# Designing a nanobody against UPF0248 protein YN1551_2990

A surface that mixes oily and charged side chains poses a double problem: a binder must shield the hydrophobic groups from water without leaving nearby polar groups stranded. The site considered here, on UPF0248 protein YN1551_2990 from Saccharolobus islandicus, is such a surface, with leucine, isoleucine and methionine on its strands amid basic, acidic and amide side chains.

The target sequence is: MKIKDAVNMIRWEYREKIDDYVIIIIDRLTENGLKEISFSELDAVDNNYLYLKSEENTVIPLHRVLMIKRKSDNALIWKR

The starting binder, a nanobody (VHH), is: EVQLVESGGGVVQPGGSLRLSCAASGFTFDDIVMYWYRQAAGIERELIASIDWFGDKDYVDSVKGRFTISRDNSENTMYLQMNSLRAEDTGLYYCAAFDINDVRSLTPPYWGQGTLVTVSS

Predicted complex (target, then binder):
Amino acid sequence: MKIKDAVNMIRWEYREKIDDYVIIIIDRLTENGLKEISFSELDAVDNNYLYLKSEENTVIPLHRVLMIKRKSDNALIWKR
Amino acid sequence: EVQLVESGGGVVQPGGSLRLSCAASGFTFDDIVMYWYRQAAGIERELIASIDWFGDKDYVDSVKGRFTISRDNSENTMYLQMNSLRAEDTGLYYCAAFDINDVRSLTPPYWGQGTLVTVSS
Repeated sequence: MKIKDAVNMIRWEYREKIDDYVIIIIDRLTENGLKEISFSELDAVDNNYLYLKSEENTVIPLHRVLMIKRKSDNALIWKR
Repeated sequence: EVQLVESGGGVVQPGGSLRLSCAASGFTFDDIVMYWYRQAAGIERELIASIDWFGDKDYVDSVKGRFTISRDNSENTMYLQMNSLRAEDTGLYYCAAFDINDVRSLTPPYWGQGTLVTVSS
């Protein structure tokens, strides 16, 4: 399953618990190496980008997405 | 039981090349993101390159076009080919790894001891 389709499926199926889902990305700008983005921060997704809810219209390339996790049980929902 | 061991550091002249290796054990390589970090004296450690299990790569702008990260899953080894070295590349180079099946922290839990690269005129 492509990442865009996985993101859209989760936003629809789990919309009432969306705060429990996070996207893990490669973050080359910090020593941490990875960054967690809450689905509640997500505005949209297309074939190339995640679009975040922000005044700055933050955009994250899809190729940086590694996995999607559920926070409550640490379940791996999707991986590249 | 996870171990990362760097090698290949040394002293080179500006414009020279080095190839670093990071031998990994105790992983299944299918689900590992691997990283190179470097630390110059008096500066915080910086992430400079990453490679995932599909071979997708990222680099910090200061090394783009000069450094190439790669991995050989059959030998459980990651490499950093460093070309056109500059004095500013001097530092201690670490490999690090992240198992996506065991995400307890956003910081890589597995690190090597470091290998020293010195670029001197």

Numbering is sequential along each chain and follows no antibody scheme. CDR1, CDR2 and CDR3 are the nanobody's three variable loops. Every structure and outcome here comes from computational prediction, with nothing measured at the bench. Each mutant is made from, and compared with, the working design, meaning the best sequence up to that point.

Mutant 1. Alanine in place of Val103, in the binder's CDR3, is computed to be unfavorable. The mutation removes two methyl groups, leaving a smaller, unbranched side chain. Neither the starting nanobody nor the mutant can be placed reliably on the target, so the loss cannot be traced to a contact. The starting sequence remains the working design.

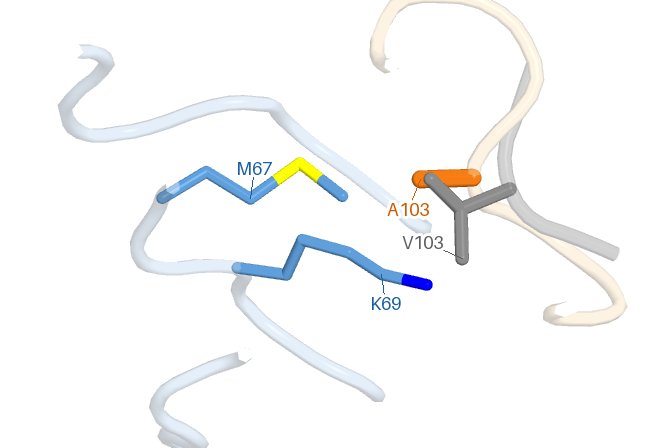
Alanine in place of binder Val103, with the old side chain in gray, the new one in orange, and target Met67 and Lys69 in blue. Here and below, any dashes link polar atoms that lie close in one sampled model; only those that persist from model to model count as bonds in the text.

Mutant 2. With leucine in place of Pro109 in CDR3, predicted binding is reduced. Proline's ring restricts the backbone, whereas leucine allows more motion and adds hydrophobic bulk. The position of the binder is uncertain with either residue, which leaves open whether one of these differences is responsible. The mutation is set aside.

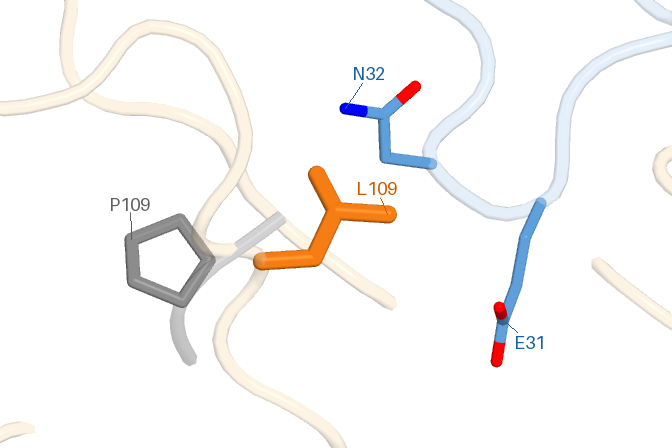
Leucine in place of binder Pro109, shown with target Glu31 and Asn32.

Mutant 3. CDR2 receives threonine in place of Asp52 and tyrosine in place of Phe54, while CDR3 receives leucine in place of Phe98 and isoleucine in place of Leu106. Predicted binding is probably reduced. The set removes a negative charge and an aromatic ring and shifts the branching of an aliphatic side chain. No dependable model of the complex separates these effects, and the working design stays as it is.

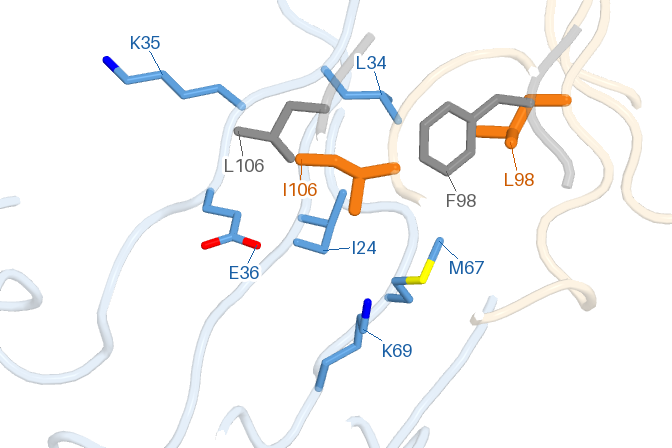
Isoleucine in place of binder Leu106 and leucine in place of Phe98, with target residues including Ile24, Leu34, Lys35 and Met67.

Mutant 4. Threonine in place of both Asp52 and Lys57 in CDR2, combined with alanine in place of Val103 and valine in place of Leu106 in CDR3, is computed to be unfavorable. Two opposite charges disappear and two hydrophobic side chains shrink. The alanine may contribute, given its effect alone in mutant 1, but the binding geometry is unresolved and the blame cannot be apportioned. The set is dropped.

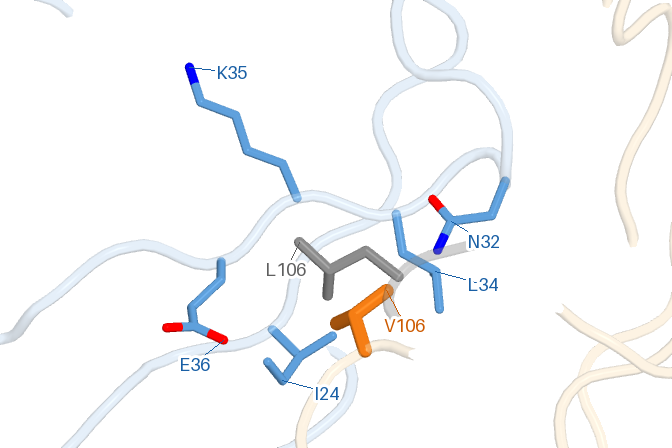
Valine in place of binder Leu106, with target Ile24, Asn32, Leu34, Lys35 and Glu36.

Mutant 5. This mutant has tryptophan in place of Phe54 in CDR2, along with phenylalanine in place of Ile100, tyrosine in place of Leu106 and histidine in place of Thr107 in CDR3. Predicted binding is reduced. Aromatic rings offer broad surfaces for burial, but they are rigid and need a matching space. Adding them here produces no well-defined complex, and none is kept.

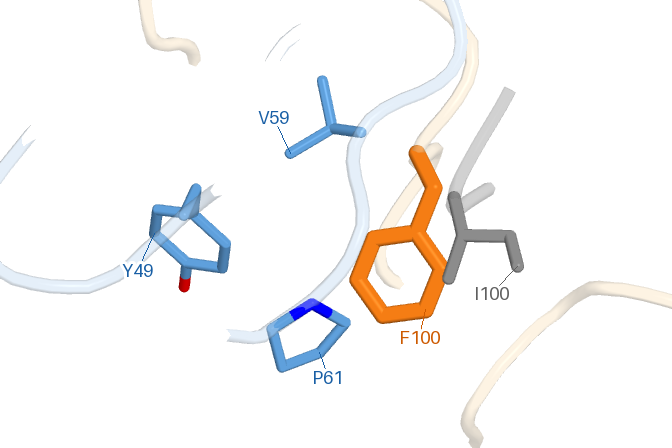
Phenylalanine in place of binder Ile100, with the old binder overlaid on the new pose and target Tyr49, Val59 and Pro61 drawn.

Mutant 6. Tyrosine in place of Phe54, alone in CDR2, leaves predicted binding essentially unchanged. The ring is preserved and gains a hydroxyl, which generally pays off only if it finds a hydrogen-bonding partner. The docking is too uncertain to show whether it has one, and the working design is retained.

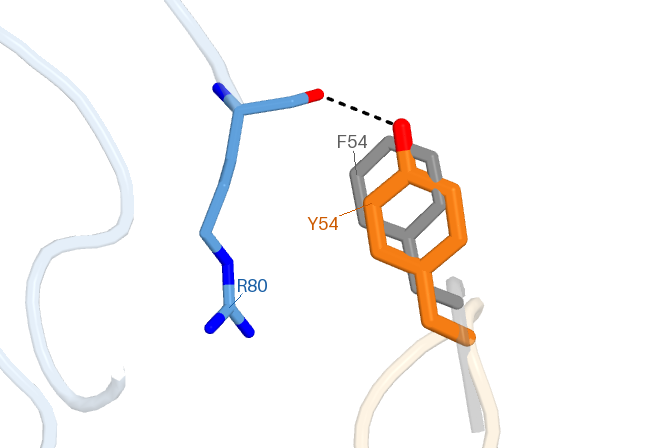
Tyrosine in place of binder Phe54, shown with target Arg80.

Mutant 7. Isoleucine in place of Phe98 in CDR3 is computed to be about neutral. A flat ring gives way to a branched side chain that is still hydrophobic. Since neither version settles convincingly on the target, this tolerance says little about what the position would need in a formed interface. The mutation is not adopted.

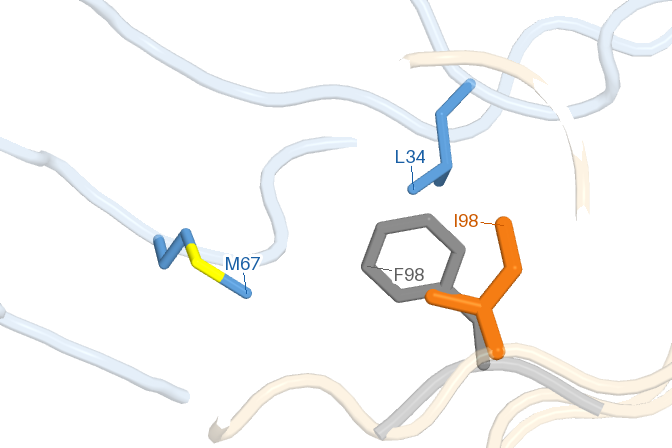
Isoleucine in place of binder Phe98, shown with target Leu34 and Met67.

Mutant 8. When CDR2 carries valine in place of Trp53, predicted binding is reduced. Valine lacks both the broad face of the indole ring and its hydrogen-bond donor. Either could matter, although there are no trustworthy contacts to compare. Tryptophan stays.

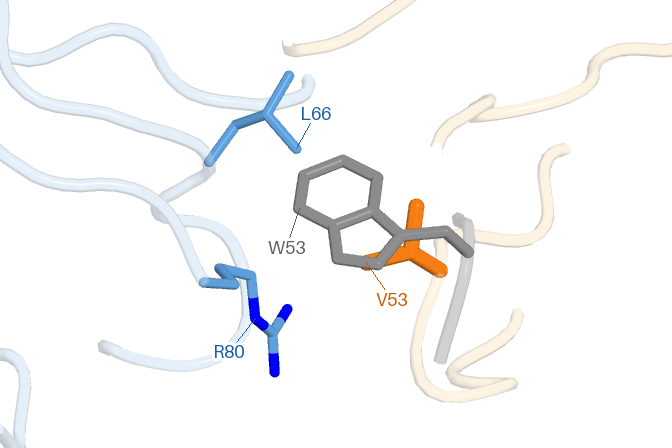
Valine in place of binder Trp53, shown with target Leu66 and Arg80.

Mutant 9. Isoleucine in place of Val33 in CDR1 accompanies three CDR3 mutations: tyrosine in place of Phe98, leucine in place of Asp102 and alanine in place of Val103. Predicted binding is improved, and the nanobody now takes up a defined position on the target. Binder Ile33 and Tyr98 both rest against target Leu34, and Tyr98 also reaches target Met67. Binder Leu102 makes a backbone hydrogen bond to target Asn74, and Ala103 makes backbone hydrogen bonds to target Lys69 and Asn74. A reasonable inference is that hydrophobic packing and backbone bonding together seat the loops against the target's strands. No single mutation can take the credit, and Ala103, unfavorable alone, may be either helping or merely tolerated. All four are carried into the new working design.

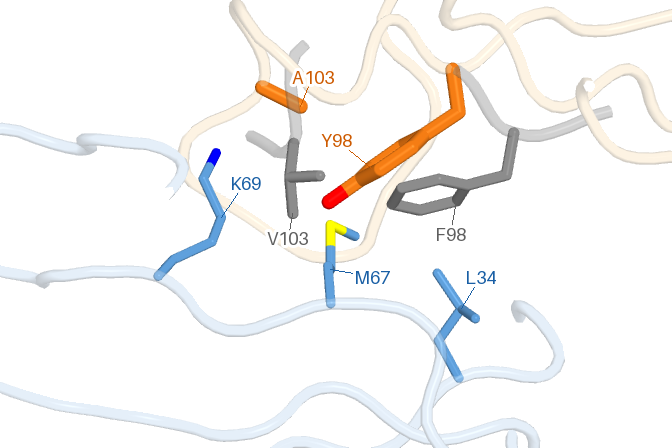
Alanine in place of binder Val103 and tyrosine in place of Phe98, with target Leu34, Met67 and Lys69.

Mutant 10. The mutations are alanine in place of Trp53 and glutamate in place of Phe54 in CDR2, plus methionine in place of Tyr98 and threonine in place of Arg104 in CDR3. Predicted binding is greatly reduced, and the defined placement is lost. In the working design, binder Trp53 lies against target Leu66 and Lys79 and hydrogen-bonds to the backbone of target Arg80. Binder Phe54 contacts that same arginine, Tyr98 covers target Leu34 and Met67, and Arg104 meets target Asn74. Removing three aromatic rings at once plausibly strips away too much packing surface, though their separate costs are unknown. The mutant is discarded.

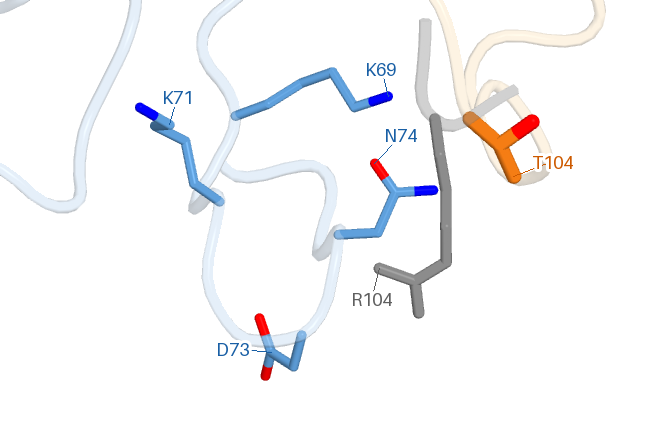
Threonine in place of binder Arg104, with target Lys69, Lys71, Asp73 and Asn74.

Mutant 11. Valine in place of Leu106 in CDR3 is computed to be unfavorable. The leucine nestles among target Ile24, Leu34 and Lys35 and makes a backbone hydrogen bond to target Asn32. With valine, the complex is no longer reliably modelled. Valine is one carbon shorter, so it may fail to span this largely hydrophobic patch. Leucine is retained.

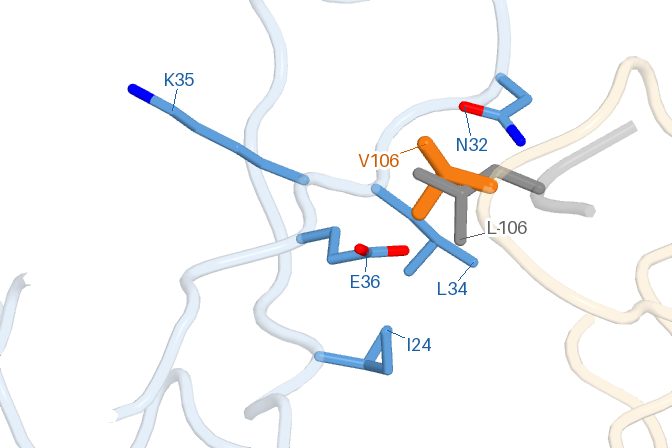
Valine in place of binder Leu106, shown with target Ile24, Asn32, Leu34, Lys35 and Glu36.

Mutant 12. With isoleucine in place of Leu106, predicted binding is reduced. The arrangement that holds the leucine against target Ile24, Leu34 and Lys35 again gives way to an uncertain one. These residues are isomers, so size and hydrophobicity alone are unlikely to explain the result. Isoleucine, like valine, branches at the carbon next to the backbone, which suggests that leucine's more distant branch better suits the patch or the loop's conformation. The working design keeps Leu106.

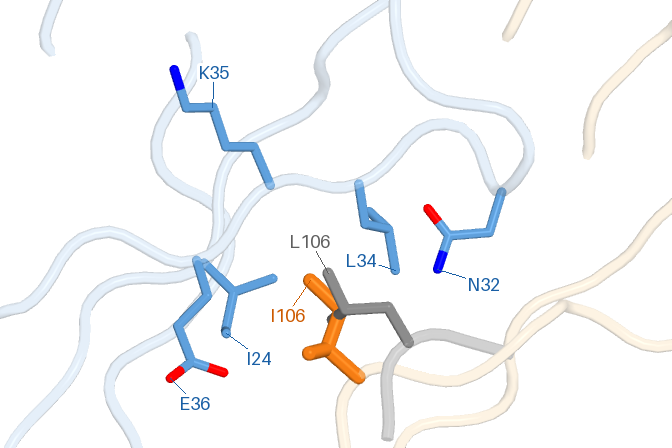
Isoleucine in place of binder Leu106, shown with target Ile24, Asn32, Leu34, Lys35 and Glu36.

Mutant 13. Leucine in place of Pro109 in CDR3 is computed to be strongly favorable. Neither residue makes a persistent contact with the target, so direct contacts do not explain the gain. The same mutation is unfavorable in mutant 2, and the two backgrounds differ only by the mutations of mutant 9. Perhaps releasing proline's constraint helps only once the rest of the loop can engage the target. Leu109 joins the working design.

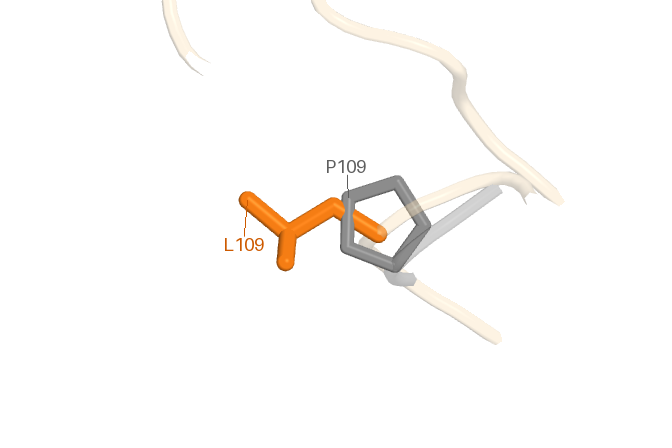
Leucine in place of binder Pro109, with no target residue near enough to be drawn.

Mutant 14. With glutamine in place of Phe54 in CDR2, predicted binding is improved. Phenylalanine simply leans against target Arg80, whereas glutamine maintains that contact and adds a hydrogen bond to the arginine's backbone. A flexible amide appears to suit this polar end of the target chain. Tyrosine brings no gain in mutant 6, so the placement of the polar group may matter, although that comparison involves a different background. Gln54 is carried forward.

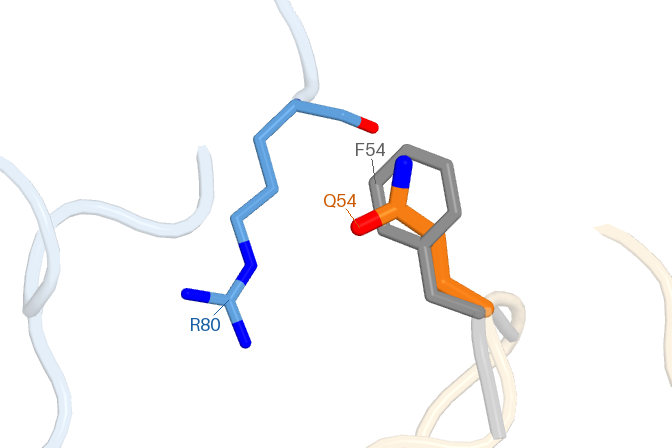
Glutamine in place of binder Phe54, shown with target Arg80.

Mutant 15. Tyrosine in place of Asn101 in CDR3 is computed to be unfavorable. The backbone hydrogen bond to target Asn74 survives, and the new ring reaches target Leu76. Elsewhere, binder Trp53 gains contact with target Met67, but binder Tyr98 loses that methionine and binder Ile100 parts from target Lys79. The larger side chain seems to win its own contact by disturbing its neighbors, which is why the whole interface needs checking after each mutation. Asparagine stays.

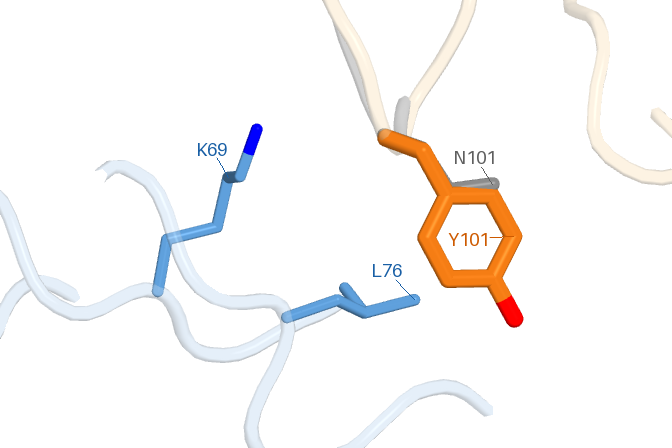
Tyrosine in place of binder Asn101, shown with target Lys69 and Leu76.

Mutant 16. Valine in place of Leu106 is now tested alongside Gln54 and Leu109, and predicted binding is reduced. This time the complex stays defined enough to inspect. Valine still touches target Leu34 and Lys35, but loses Ile24 and the backbone hydrogen bond to Asn32, supporting the idea that it is too short. Binder Arg45 gains a salt bridge with target Glu31 and binder Arg104 a hydrogen bond to the backbone of target Lys71, while binder Asp58 loses its packing against target Arg28. The new polar contacts apparently do not compensate, and leucine is kept.

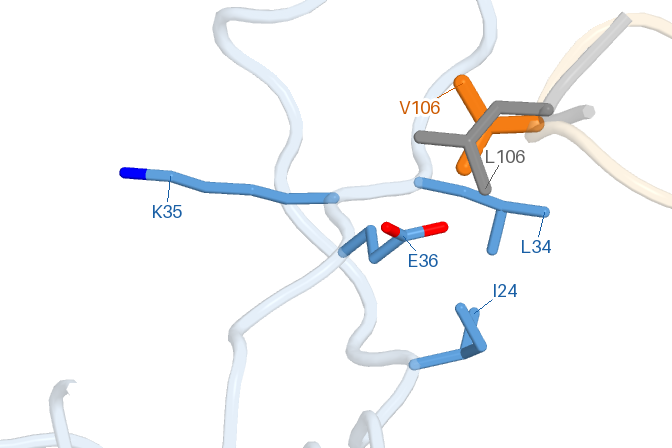
Valine in place of binder Leu106, with target Ile24, Leu34, Lys35 and Glu36.

Mutant 17. Threonine in place of Arg104 in CDR3 leaves predicted binding about unchanged. Arginine lies against target Asn74, which the shorter threonine only grazes, and a salt bridge appears between binder Asp61 and target Arg28. The long, charged side chain thus looks dispensable, hinting that the large loss in mutant 10 comes mainly from its other mutations. With no gain, the working design keeps arginine.

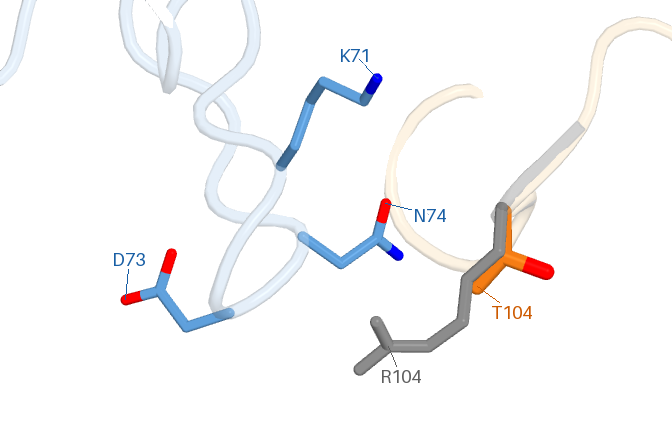
Threonine in place of binder Arg104, shown with target Lys71, Asp73 and Asn74.

Mutant 18. This mutant combines valine in place of Ile33 in CDR1, threonine in place of Asp52 and glutamate in place of Asp56 in CDR2, and arginine in place of Asn101 in CDR3. It is computed to be unfavorable. Binder Val33 gives up target Leu34 and merely brushes Leu66. Binder Thr52 forfeits the salt bridge to target Arg80, although Glu56 preserves the one from its own position. Binder Arg101 keeps the backbone bond to target Asn74 and reaches Leu76, but brings a positive charge close to target Lys79. Elsewhere, binder Leu102 loses its bond to Asn74, and binder Asp58 trades its packing and salt bridge with target Arg28 for contact with Ile26. Binder Asp61 pairs with Arg28 instead, and Trp53 gains packing against Arg80. Poorer packing, lost polar bonds and charge repulsion could each contribute, and none of the mutations is adopted.

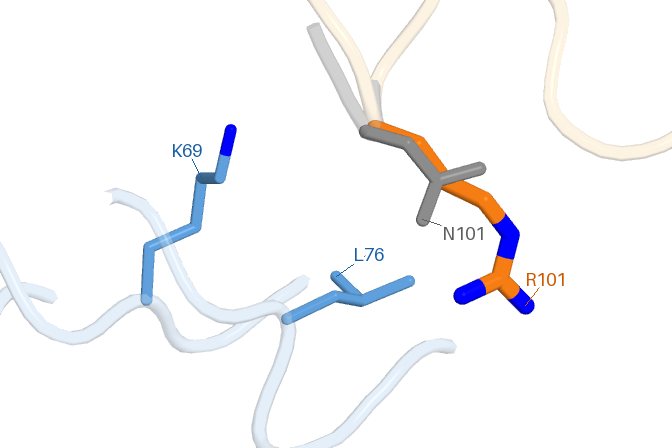
Arginine in place of binder Asn101, shown with target Lys69 and Leu76.

The best design overall is mutant 14, which differs from the start by Ile33, Gln54, Tyr98, Leu102, Ala103 and Leu109. Its predicted binding is greatly improved over the starting nanobody, and its interface is modelled with moderate confidence.

Its sequence is: EVQLVESGGGVVQPGGSLRLSCAASGFTFDDIIMYWYRQAAGIERELIASIDWQGDKDYVDSVKGRFTISRDNSENTMYLQMNSLRAEDTGLYYCAAYDINLARSLTPLYWGQGTLVTVSS

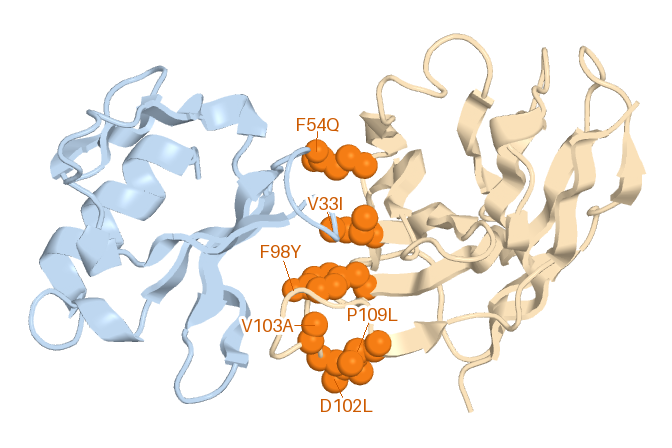
The whole final complex, with the target in pale blue, the binder in pale orange and the side chains that differ from the start as orange spheres.

Against this target, the predictions favor well-fitted hydrophobic side chains over the strands. Binder Ile33, Tyr98 and Leu106 converge on target Leu34, binder Ile100 covers target Met67, Leu76 and Lys79, and binder Trp53 lies on target Leu66 and Lys79. Single mutations support leucine at 106 and the large aromatic at 53, whereas Ile33 and Tyr98 are supported only as part of a group. Binder residues 100 to 103 add backbone hydrogen bonds to target Lys69 and Asn74, with compact asparagine preferred to tyrosine at 101. Position 104 accepts arginine or threonine, and leucine at 109 is favored only in the remodelled background, apparently indirectly.

Around this core, the predictions favor acidic and hydrogen-bonding partners. In the model, binder Asp31 pairs with target Lys79, Asp52 and Asp56 with target Arg80, and Asp58 with target Arg28. Binder Tyr35 and Tyr37 hydrogen-bond to target Asn32, and the amide of Gln54 engages the backbone of Arg80. The predictions argue against valine or isoleucine at 106, stripping the interface aromatics together, and bulk at 101 that displaces neighboring contacts. More tentatively, they discourage removing the acid at 52 or bringing a positive charge next to target Lys79.